# Changing an antibody Fv against a helix-turn-helix protein

The target was a helix-turn-helix protein from the Terrabacteria group, possibly one domain of it.

Target sequence: MIKSEPRLWLIEKRGANNQQEVASKAGIDRSFYSQIENGSRNPSVNTAKKIAKALNFEWTLFFNQYGGDRQQ

Starting antibody, numbered sequentially along each chain: VH: EVQLVESGGGLVQPGGSLRLSCAASGFTFEDYDMNWVRQAPGKGLEWVGEIDSKYSSSTTHYAESVKGRFTISRDDSKNSLYLQMNSLKTEDTAVYYCARWPVFGINPSNPEYGMDPWGQGTTVTVSS VL: DIVMTQTPLSLSVTPGQPASISCKSSQSLVSSNGNGFLNWVLQKPGQSPQRLIYEISSRASGVPDRFSGSGSGTDFTLKISRVEAEDVGVYYCMQLAEPITFGQGTKLEIK

Structure prediction before any mutation:
């Protein structure tokens, strides 16, 4: 079972936008975006790039020890 | 068991067309990004292109050498990946592999990047 | 595109001896916090490619501990501490930070 931890850093990057707005801008399914944000699913590299472009951050933050995913 | 099986290769003349198929089994195909990689005789590996999962709108990307001539598609109901190759050139002669792109963080102890697994390959020969 | 350059392109090794393969990228593959977007792939004779090392230094499932990866920035190395007959094949480095590109490959043979 994959351990689920909300991506609080991603919620902060989303800011005032709702999840539908972000998912639409990134060109991904809103339910999938929600699952990425709450930690129950993980993006591929390409999905990470789409989200990062939509929210204007570097996609490598999904792997950054200070604000993104990293190996525990 | 996760398996990818390519088919549809053959001999075709320059300027011709060919459609390759990749049948997937043993995993939830719709969740994964998929790739085509080719290998010319006696040469190294060359990425051809990719298609994102349906949850990421099945967006496609192509190597410059094939852009405008090749089209990647998928049919999630049939667990199948396709490569439509048009305006074929002799330099397209290669073994074509399909490959699954792992999803990040499925194993939180060891997040994996890159392709896993690869199919057996199907041979395309473009020759007069 | 990120260019991946492997050396040597061919390597002939006596069984039991070590082997080392270098891979250099035209841009850094390592994030500021150390995450690396560099894999190694092995293609044994007559077989499809298989993943060997991911994220610079992590061995894929079933890969013997005689294989190790290392590197940082633009310079990466695959080492085999004691080459065995089953290790013959072509080794490719590949980068995952941009549209995928592979090194030229290094053919490993037994003397």
């Amino acid at each position: 079972m994959i351990k689920s931890e909300p991506r609080l850093w991603l919620i902060e990057k989303r800011g005032a936008n709702n999840q539908q707005e972000v998912a639409s801008k990134a060109g991904i399914d809103r339910s999938f975006y929600s699952q990425i944000e709450n930690g129950s699913r993980n993006p591929s590299v390409n999905t990470a790039k789409k989200i990062a472009k939509a929210l204007n951050f570097e996609w490598t933050l999904f792997f950054n020890q200070y604000g993104g995913d990293r190996q525990q | 068991e996760v398996q990818l099986v390519e088919s549809g290769g053959g001999l075709v003349q320059p300027g011709g067309s060919l459609r390759l198929s990749c049948a997937a089994s043993g995993f939830t195909f719709e969740d994964y990004d998929m790739n085509w990689v080719r290998q010319a005789p006696g040469k190294g590996l060359e990425w051809v292109g990719e298609i994102d999962s349906k949850y990421s709108s099945s967006t496609t990307h192509y190597a410059e050498s094939v852009k405008g001539r090749f089209t990647i598609s998928r049919d999630d109901s049939k667990n199948s990946l396709y490569l439509q190759m048009n305006s074929l050139k002799t330099e397209d002669t290669a073994v074509y592999y399909c490959a699954r792109w792992p999803v990040f963080g499925i194993n939180p102890s060891n997040p994996e990047y890159g392709m896993d697994p690869w199919g057996q390959g199907t041979t395309v020969t473009v020759s007069s | 595109d990120i260019v991946m350059t492997q050396t040597p392109l061919s390597l002939s090794v006596t069984p039991g001896q070590p082997a080392s393969i270098s891979c250099k990228s035209s841009q850094s593959l390592v994030s500021s916090n150390g995450n690396g977007f560099l894999n190694w792939v092995l293609q044994k004779p007559g077989q499809s490619p298989q993943r060997l090392i991911y994220e610079i230094s992590s061995r894929a499932s079933g890969v013997p501990d005689r294989f190790s990866g290392s590197g940082s920035g633009t310079d990466f190395t695959l080492k085999i501490s004691r080459v065995e007959a089953e290790d013959v094949g072509v080794y490719y480095c590949m980068q995952l930070a941009e549209p995928i590109t592979f090194g030229q490959g290094t053919k490993l043979e037994i003397k």

All structures and binding effects described here were predicted, and none was measured.

## Round 1: heavy Ile106Val and light Ser31Leu

Heavy Ile106 had no steady target contact, and light Ser31 only grazed target Thr60. The variant outperformed the starting antibody in silico and became the parent sequence, the base for further changes.

In a shifted pose, light Leu31 packed against target Thr60, Phe63 and Asn64, while heavy Val106 brushed target Asn42. Leucine probably helped by burying nonpolar surface, though neither change was tested alone.

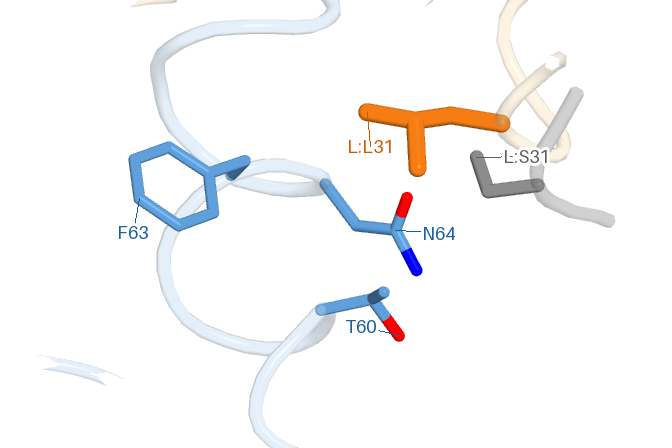
Light Ser31Leu, with the old side chain gray, the new one orange, and target Thr60, Phe63 and Asn64 blue. These views use one predicted model apiece and draw its polar contacts as dashes; the discussion ignores those that don't recur across predictions.

## Round 2: heavy Glu50Asp/Tyr113Arg and light Phe37Val

Heavy Glu50 hydrogen-bonded to target Asn46, heavy Tyr113 had no steady partner, and light Phe37 lay against target Val45, Trp59 and Phe63. Predicted affinity held about level, and the parent sequence stayed.

Heavy Asp50 kept the bond, heavy Arg113 remained unengaged, and light Val37 lost target Val45. Heavy Phe104 picked up that contact as the pose shifted, perhaps compensating.

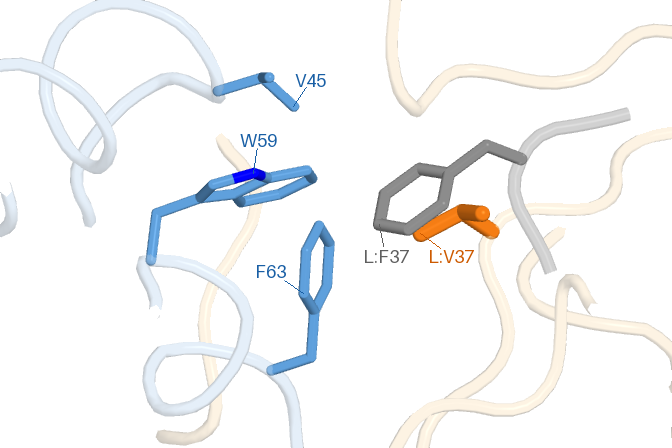
Light Phe37Val with target Val45, Trp59 and Phe63.

## Round 3: heavy Thr59Tyr/Tyr113Asn and light Leu31Tyr

Heavy Thr59 hydrogen-bonded to target Lys50, heavy Tyr113 was unengaged, and light Leu31 covered target Thr60, Phe63 and Asn64. The variant was inferior by the score and was dropped. No reliable pose emerged, so crowding by the new tyrosines was only a guess.

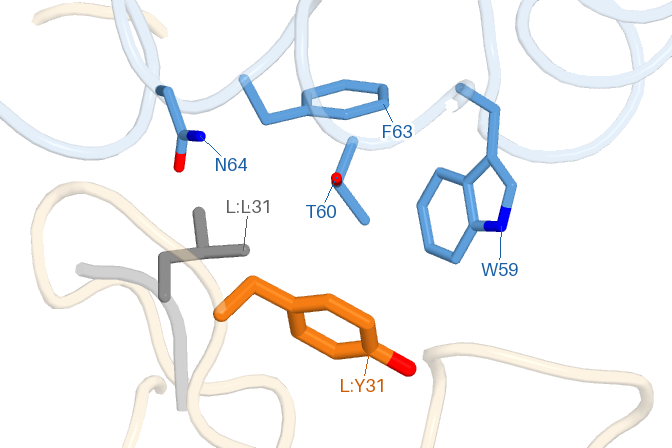
Light Leu31Tyr overlaid on the parent pose, with target Trp59, Thr60, Phe63 and Asn64.

## Round 4: heavy Asp33Ser and light Ser32Arg/Asn33Arg

Heavy Asp33 hydrogen-bonded to target Ser44. Light Ser32 grazed target Asn64, whose backbone bonded to light Asn33. Predicted affinity fell, and the changes were discarded.

The pose shifted, with light Arg33 against target Gln65 and Tyr66 and light Arg32 making only glancing contacts. Heavy Ser33 lost the hydrogen bond and heavy Asp52 its salt bridge to target Lys50, plausibly outweighing the new packing.

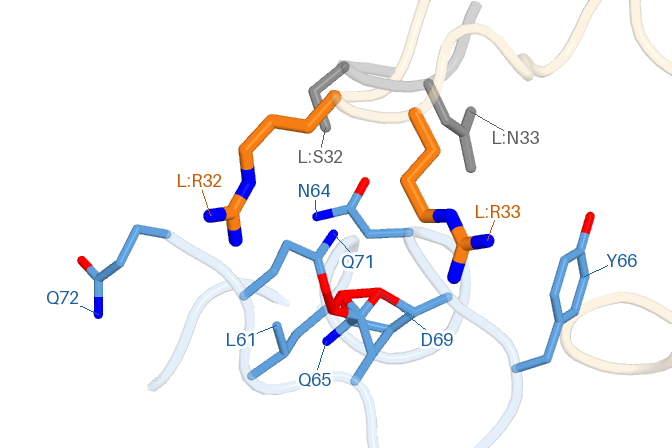
Light Ser32Arg/Asn33Arg with target Asn64, Gln65, Tyr66, Gln71 and Gln72.

## Round 5: heavy Tyr55His/Val106Phe

Heavy Tyr55 rested on target Phe32 and shared a backbone hydrogen bond with target Asp29, while heavy Val106 brushed target Asn42. Predicted affinity rose, and both changes were kept.

Heavy His55 retained those contacts and added a hydrogen bond to target Asp29, suggesting that its polar ring suited the acidic neighbor. Heavy Phe106 still only brushed the target. As the pose shifted, light Asn35 regained a bond to the target Phe63 backbone, lost in round 1.

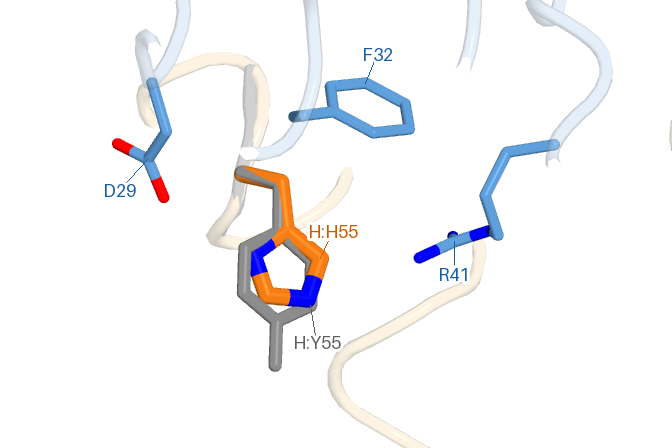
Heavy Tyr55His with target Asp29, Phe32 and Arg41.

## Round 6: heavy Ser56Pro/Phe106Ile and light Leu31Thr

Heavy Ser56 hydrogen-bonded to target Thr47 and Lys50, heavy Phe106 grazed target Asn42, and light Leu31 covered target Thr60 and Phe63. The variant underperformed badly in silico and was dropped. It could not be placed reliably, but proline may have distorted its loop, and threonine offered less nonpolar surface.

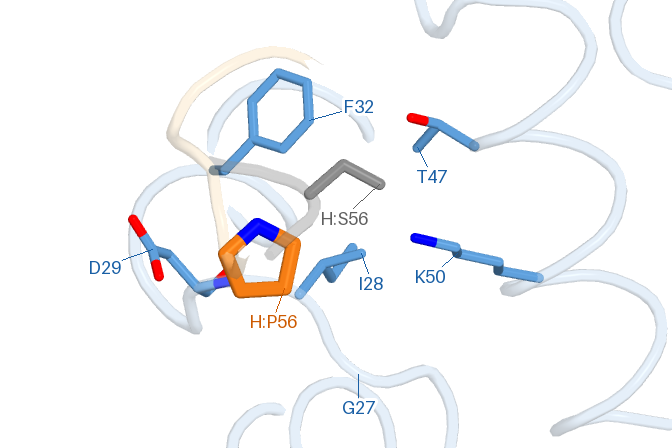
Heavy Ser56Pro overlaid on the parent pose, with target Phe32, Thr47 and Lys50.

## Round 7: heavy Ser57Met/Asn107Arg

Heavy Ser57 hydrogen-bonded to the target Gly27 backbone, and heavy Asn107 had no steady contact. By the score, the pair was inferior to the parent sequence, which stayed.

Heavy Met57 lay along target Gly27 to Asp29 without that bond, and heavy Arg107 merely skimmed the target. Heavy His55 also lost its added bond to target Asp29, so packing probably failed to repay the lost polar contacts.

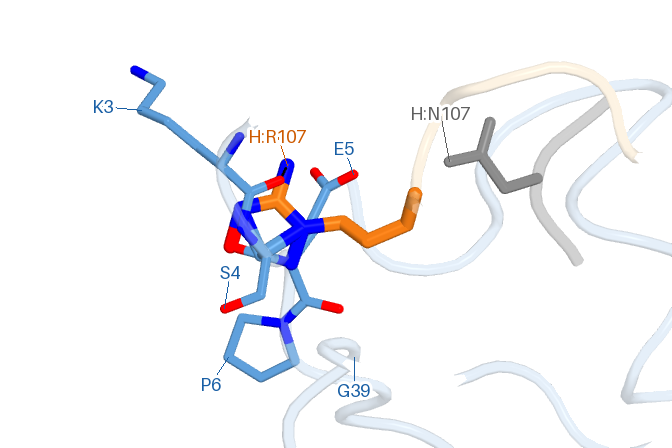
Heavy Asn107Arg, with the parent overlaid on the new pose, near target Glu5, Pro6 and Gly39.

## Round 8: heavy Ser57Asp and light Phe37Ile

Heavy Ser57 bonded to target Gly27, and light Phe37 covered target Val45, Trp59 and Phe63. Predicted affinity fell sharply, and neither change was kept. No dependable pose was found. Because the similar valine had been tolerated at light 37, the new charge at heavy 57 seemed the likelier cause.

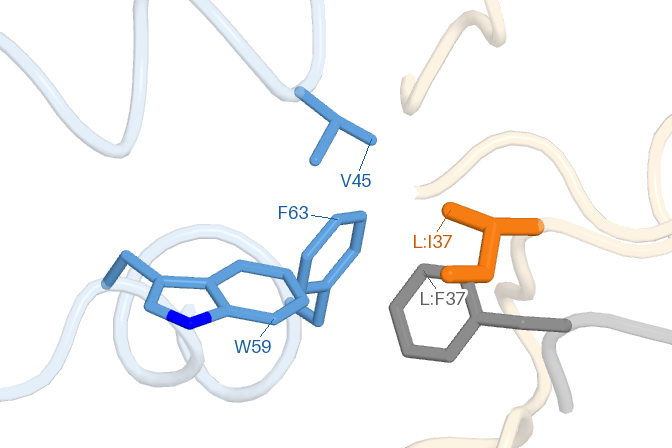
Light Phe37Ile with target Val45, Trp59 and Phe63.

## Round 9: heavy Phe104Ile and light Phe37Pro/Leu96Ile

Both phenylalanines touched target Phe63, and light Phe37 also met target Val45 and Trp59. Light Leu96 grazed target Val45. The combination underperformed in silico and was set aside.

In a shifted pose, both isoleucines gained packing and backbone bonds, but light Pro37 reached only target Trp59, and light Asn35 lost its bond. Replacing the aromatic ring with proline may have cost more than the isoleucines supplied.

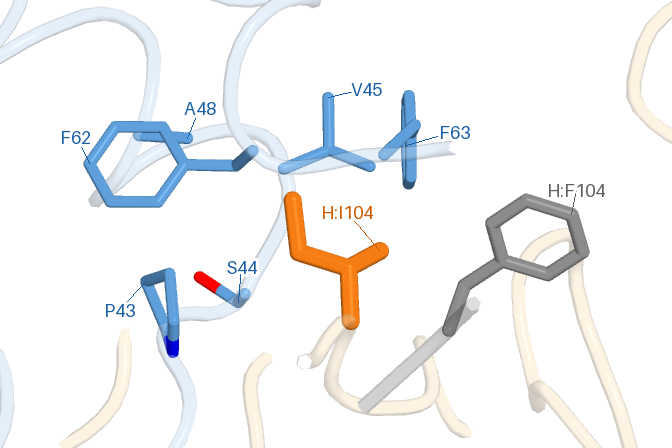
Heavy Phe104Ile with target Pro43, Ser44, Val45, Phe62 and Phe63.

## Round 10: heavy Asp33Tyr/Ser57Thr

Heavy Asp33 and Ser57 hydrogen-bonded to target Ser44 and Gly27, respectively. The variant was far inferior by the score and was dropped. Its pose was uncertain, though larger side chains may have fitted these polar sites poorly.

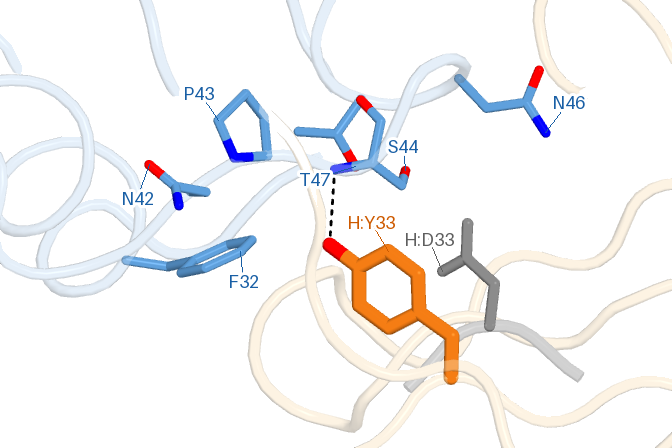
Heavy Asp33Tyr with target Ser44, Asn46 and Thr47.

## Round 11: heavy Asp52Glu/Phe104Pro/Gly105Arg

Heavy Asp52 hydrogen-bonded to target Asn46 and formed a salt bridge with target Lys50. Heavy Phe104 touched target Phe63, and heavy Gly105 was unengaged. Superior by the score, this variant became the parent sequence.

Heavy Glu52 kept the bridge and packed against target Asn46. The heavy Pro104 backbone bonded to target Asn42, which heavy Arg105 grazed. Heavy Phe106 now reached target Lys3 and Ser4, and light Asn33 bonded to target Tyr66. A reshaped loop may have outweighed the lost links from heavy Asp31 to target Arg41 and from the heavy Ser56 side chain to target Lys50.

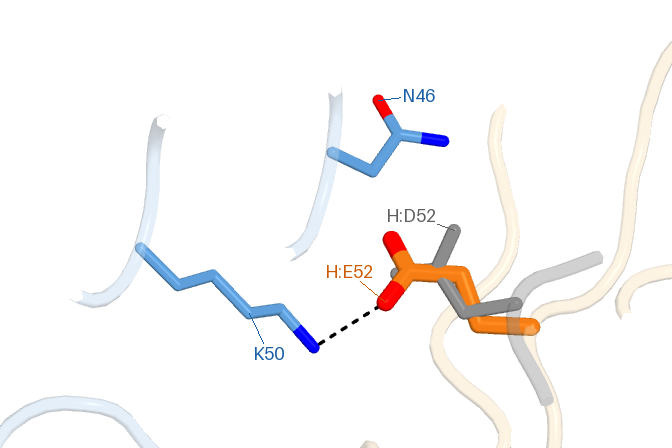
Heavy Asp52Glu with target Asn46 and Lys50.

## Round 12: heavy Ser56Thr/Tyr113Pro and light Phe37Tyr

Heavy Ser56 bonded to target Thr47 and Lys50, heavy Tyr113 brushed target Phe63, and light Phe37 covered target Val45, Trp59 and Phe63. Predicted affinity fell steeply, leaving the parent sequence in place. Without a trustworthy pose, loop strain and a poorly buried tyrosine hydroxyl remained only possibilities.

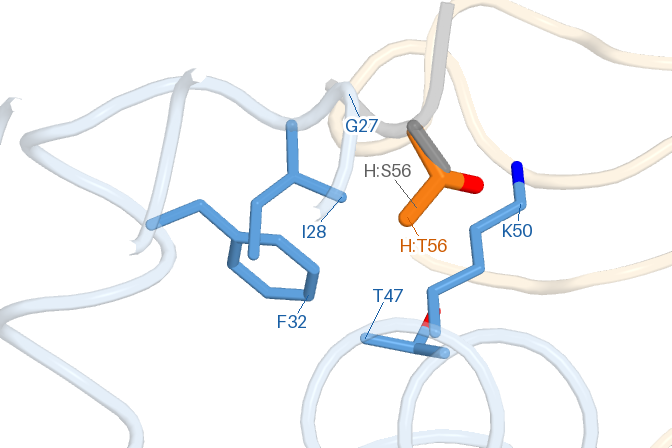
Heavy Ser56Thr with target Phe32, Thr47 and Lys50.

## Round 13: heavy Ser56Ala and light Ala97Ile

Heavy Ser56 bonded to target Thr47 through its hydroxyl and to target Lys50 through its backbone. The light Ala97 backbone bonded to target Lys49. This pair underperformed in silico and was discarded.

Heavy Ala56 kept only the backbone bond, while light Ile97 traded its bond for packing against target Trp59. Added bulk at light 97 may have disturbed the fit, as light Asn33 also lost its bond to target Tyr66.

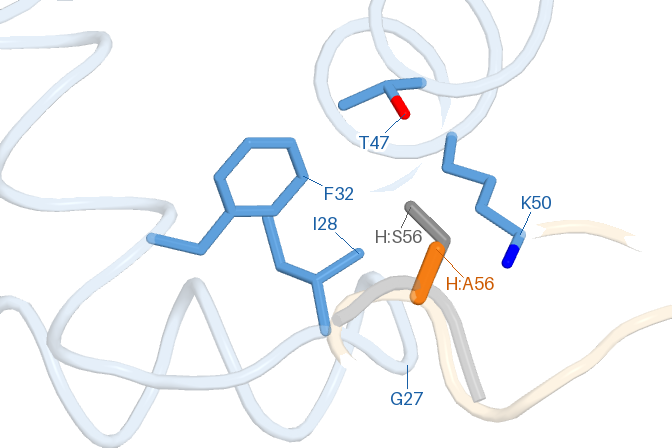
Heavy Ser56Ala with target Phe32, Thr47 and Lys50.

## Round 14: heavy Glu50His/Pro111His and light Ala97Met

Heavy Glu50 bonded to target Asn46 and light Ala97 to target Lys49, while heavy Pro111 had no steady contact. The result was far inferior by the score, and the parent sequence stayed.

Heavy His50 only grazed target Asn46, and heavy His111 was unengaged. Light Met97 kept the backbone bond and reached target Trp59. Losing the glutamate's hydrogen bond was a plausible cause, as was bulk at light 97.

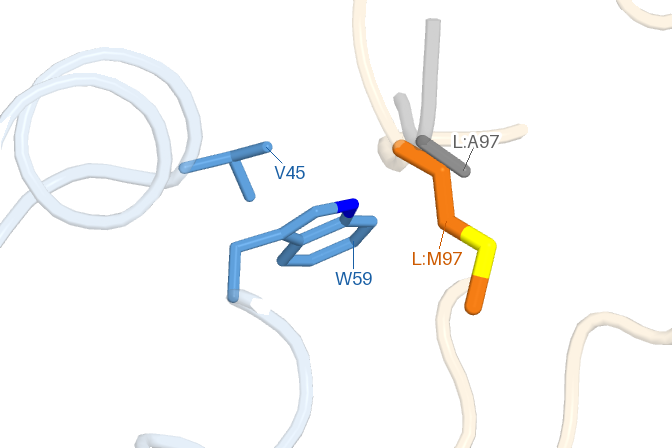
Light Ala97Met with target Val45 and Trp59.

## Round 15: heavy His55Phe/Phe106Asp

Heavy His55 engaged target Asp29 and Phe32, and heavy Phe106 lay against target Lys3 and Ser4. A large fall in predicted affinity ruled out the pair.

Heavy Phe55 kept the packing and backbone bond but lacked the side-chain bond. Heavy Asp106 only brushed target Arg41, and light Asn33 lost bonds to target Asn64, Gln65 and Tyr66. These losses probably added up.

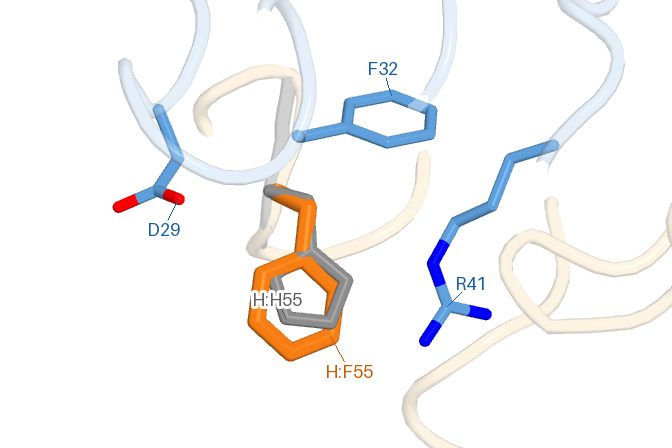
Heavy His55Phe with target Asp29, Phe32 and Arg41.

## Round 16: light Asn33Met/Phe37Asp

Light Asn33 hydrogen-bonded along target Phe63 to Tyr66, and light Phe37 covered target Val45, Trp59 and Phe63. In silico, the variant underperformed by a wide margin and was dropped. No reliable pose emerged, but both changes looked mismatched: a nonpolar side chain among backbone bonds, and a charge against a hydrophobic patch.

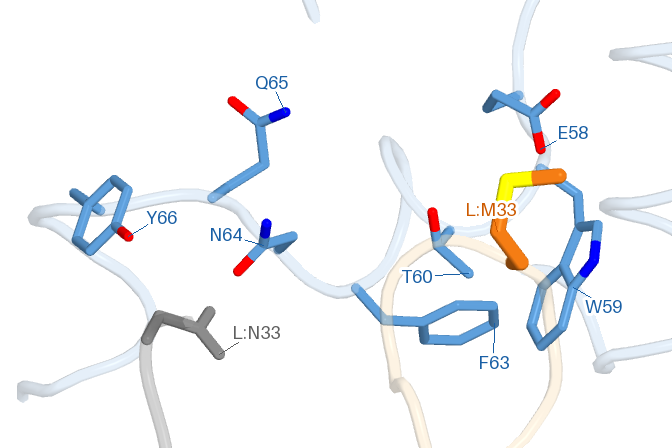
Light Asn33Met overlaid on the parent pose, with target Phe63, Asn64, Gln65 and Tyr66.

## Round 17: heavy Ser56Ala/Asn110Gly and light Asn35Tyr

Heavy Ser56 bonded to target Thr47 and Lys50, heavy Asn110 was unengaged, and light Asn35 bonded to the target Phe63 backbone. Predicted affinity rose, and all three changes entered the parent sequence.

Light Tyr35 packed against target Phe63 and Tyr66. Heavy Gly110 only grazed target Tyr66, but neighboring heavy Pro111 settled onto target Asn42, Phe63 and Tyr66. Heavy Ala56 again kept just its backbone bond. Since that change also appeared in round 13, burial of the target's aromatic rings seemed the likelier benefit, despite lost contacts with target Asn64.

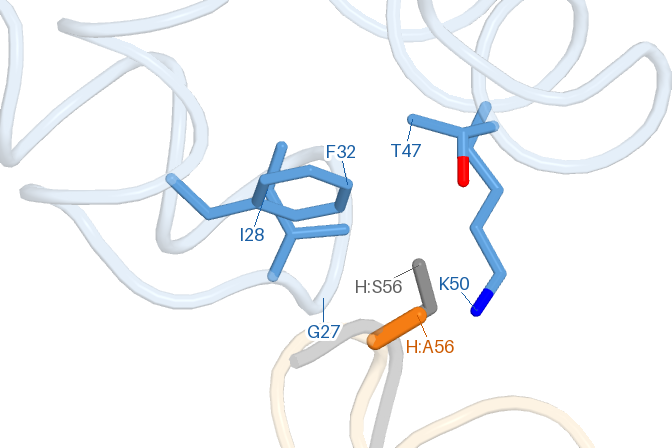
Heavy Ser56Ala with target Gly27, Ile28, Thr47 and Lys50.

## Round 18: heavy Asp33Leu and light Phe37Met/Ile56Leu

Heavy Asp33 grazed target Ser44, light Ile56 grazed target Arg70, and light Phe37 covered target Val45, Trp59 and Phe63. The variant proved far inferior by the score and was discarded.

Both leucines kept the faint contacts, while light Met37 lost target Val45. Heavy Glu52 and Ala56 lost their links to target Lys50, suggesting that much of the damage was indirect.

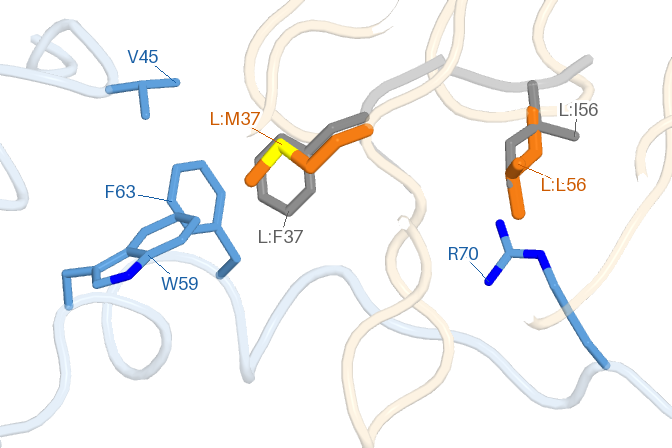
Light Phe37Met/Ile56Leu with target Val45, Trp59, Phe63 and Arg70.

## The final design and what the predictions favor

The round 17 design was the best, far superior to the start by the score, with a confidently predicted interface. It carried heavy Asp52Glu/Tyr55His/Ser56Ala/Phe104Pro/Gly105Arg/Ile106Phe/Asn110Gly and light Ser31Leu/Asn35Tyr.

Final sequence: VH: EVQLVESGGGLVQPGGSLRLSCAASGFTFEDYDMNWVRQAPGKGLEWVGEIESKHASSTTHYAESVKGRFTISRDDSKNSLYLQMNSLKTEDTAVYYCARWPVPRFNPSGPEYGMDPWGQGTTVTVSS VL: DIVMTQTPLSLSVTPGQPASISCKSSQSLVLSNGYGFLNWVLQKPGQSPQRLIYEISSRASGVPDRFSGSGSGTDFTLKISRVEAEDVGVYYCMQLAEPITFGQGTKLEIK

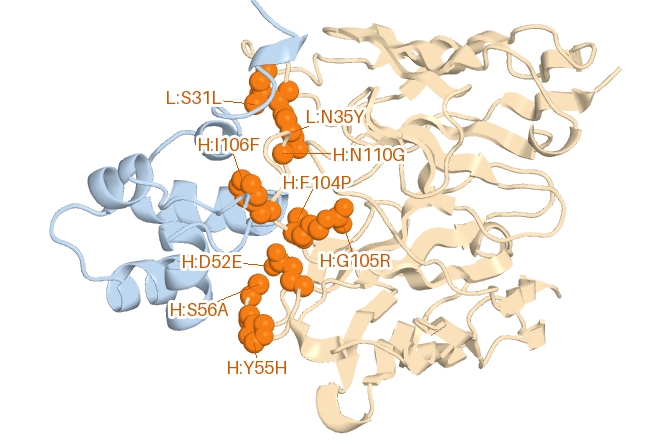
The final complex, with the target pale blue, the antibody pale orange and changed side chains as orange spheres.

Because changes always came in groups, preferences at single positions were inferred. The predictions favored nonpolar and aromatic cover over target Val45, Trp59, Phe63 and Tyr66, supplied by light Leu31, Tyr35 and Phe37 and heavy Pro111 and Tyr113. Heavy Phe106 added packing on target Ile2 to Ser4.

At polar sites, they favored acids at heavy 50 and 52 facing target Asn46 and Lys50, histidine at heavy 55 beside target Asp29, and the small hydroxyl side chains of heavy Ser57 and Thr59. Light Asn33 bonded to the target backbone, and light Glu55 paired with target Arg70.

They disfavored combinations that enlarged heavy 56, heavy 57 or light 97, replaced heavy Asp33 or light Asn33, put aspartate at light 37 or heavy 106, or broke the salt bridge to target Lys50.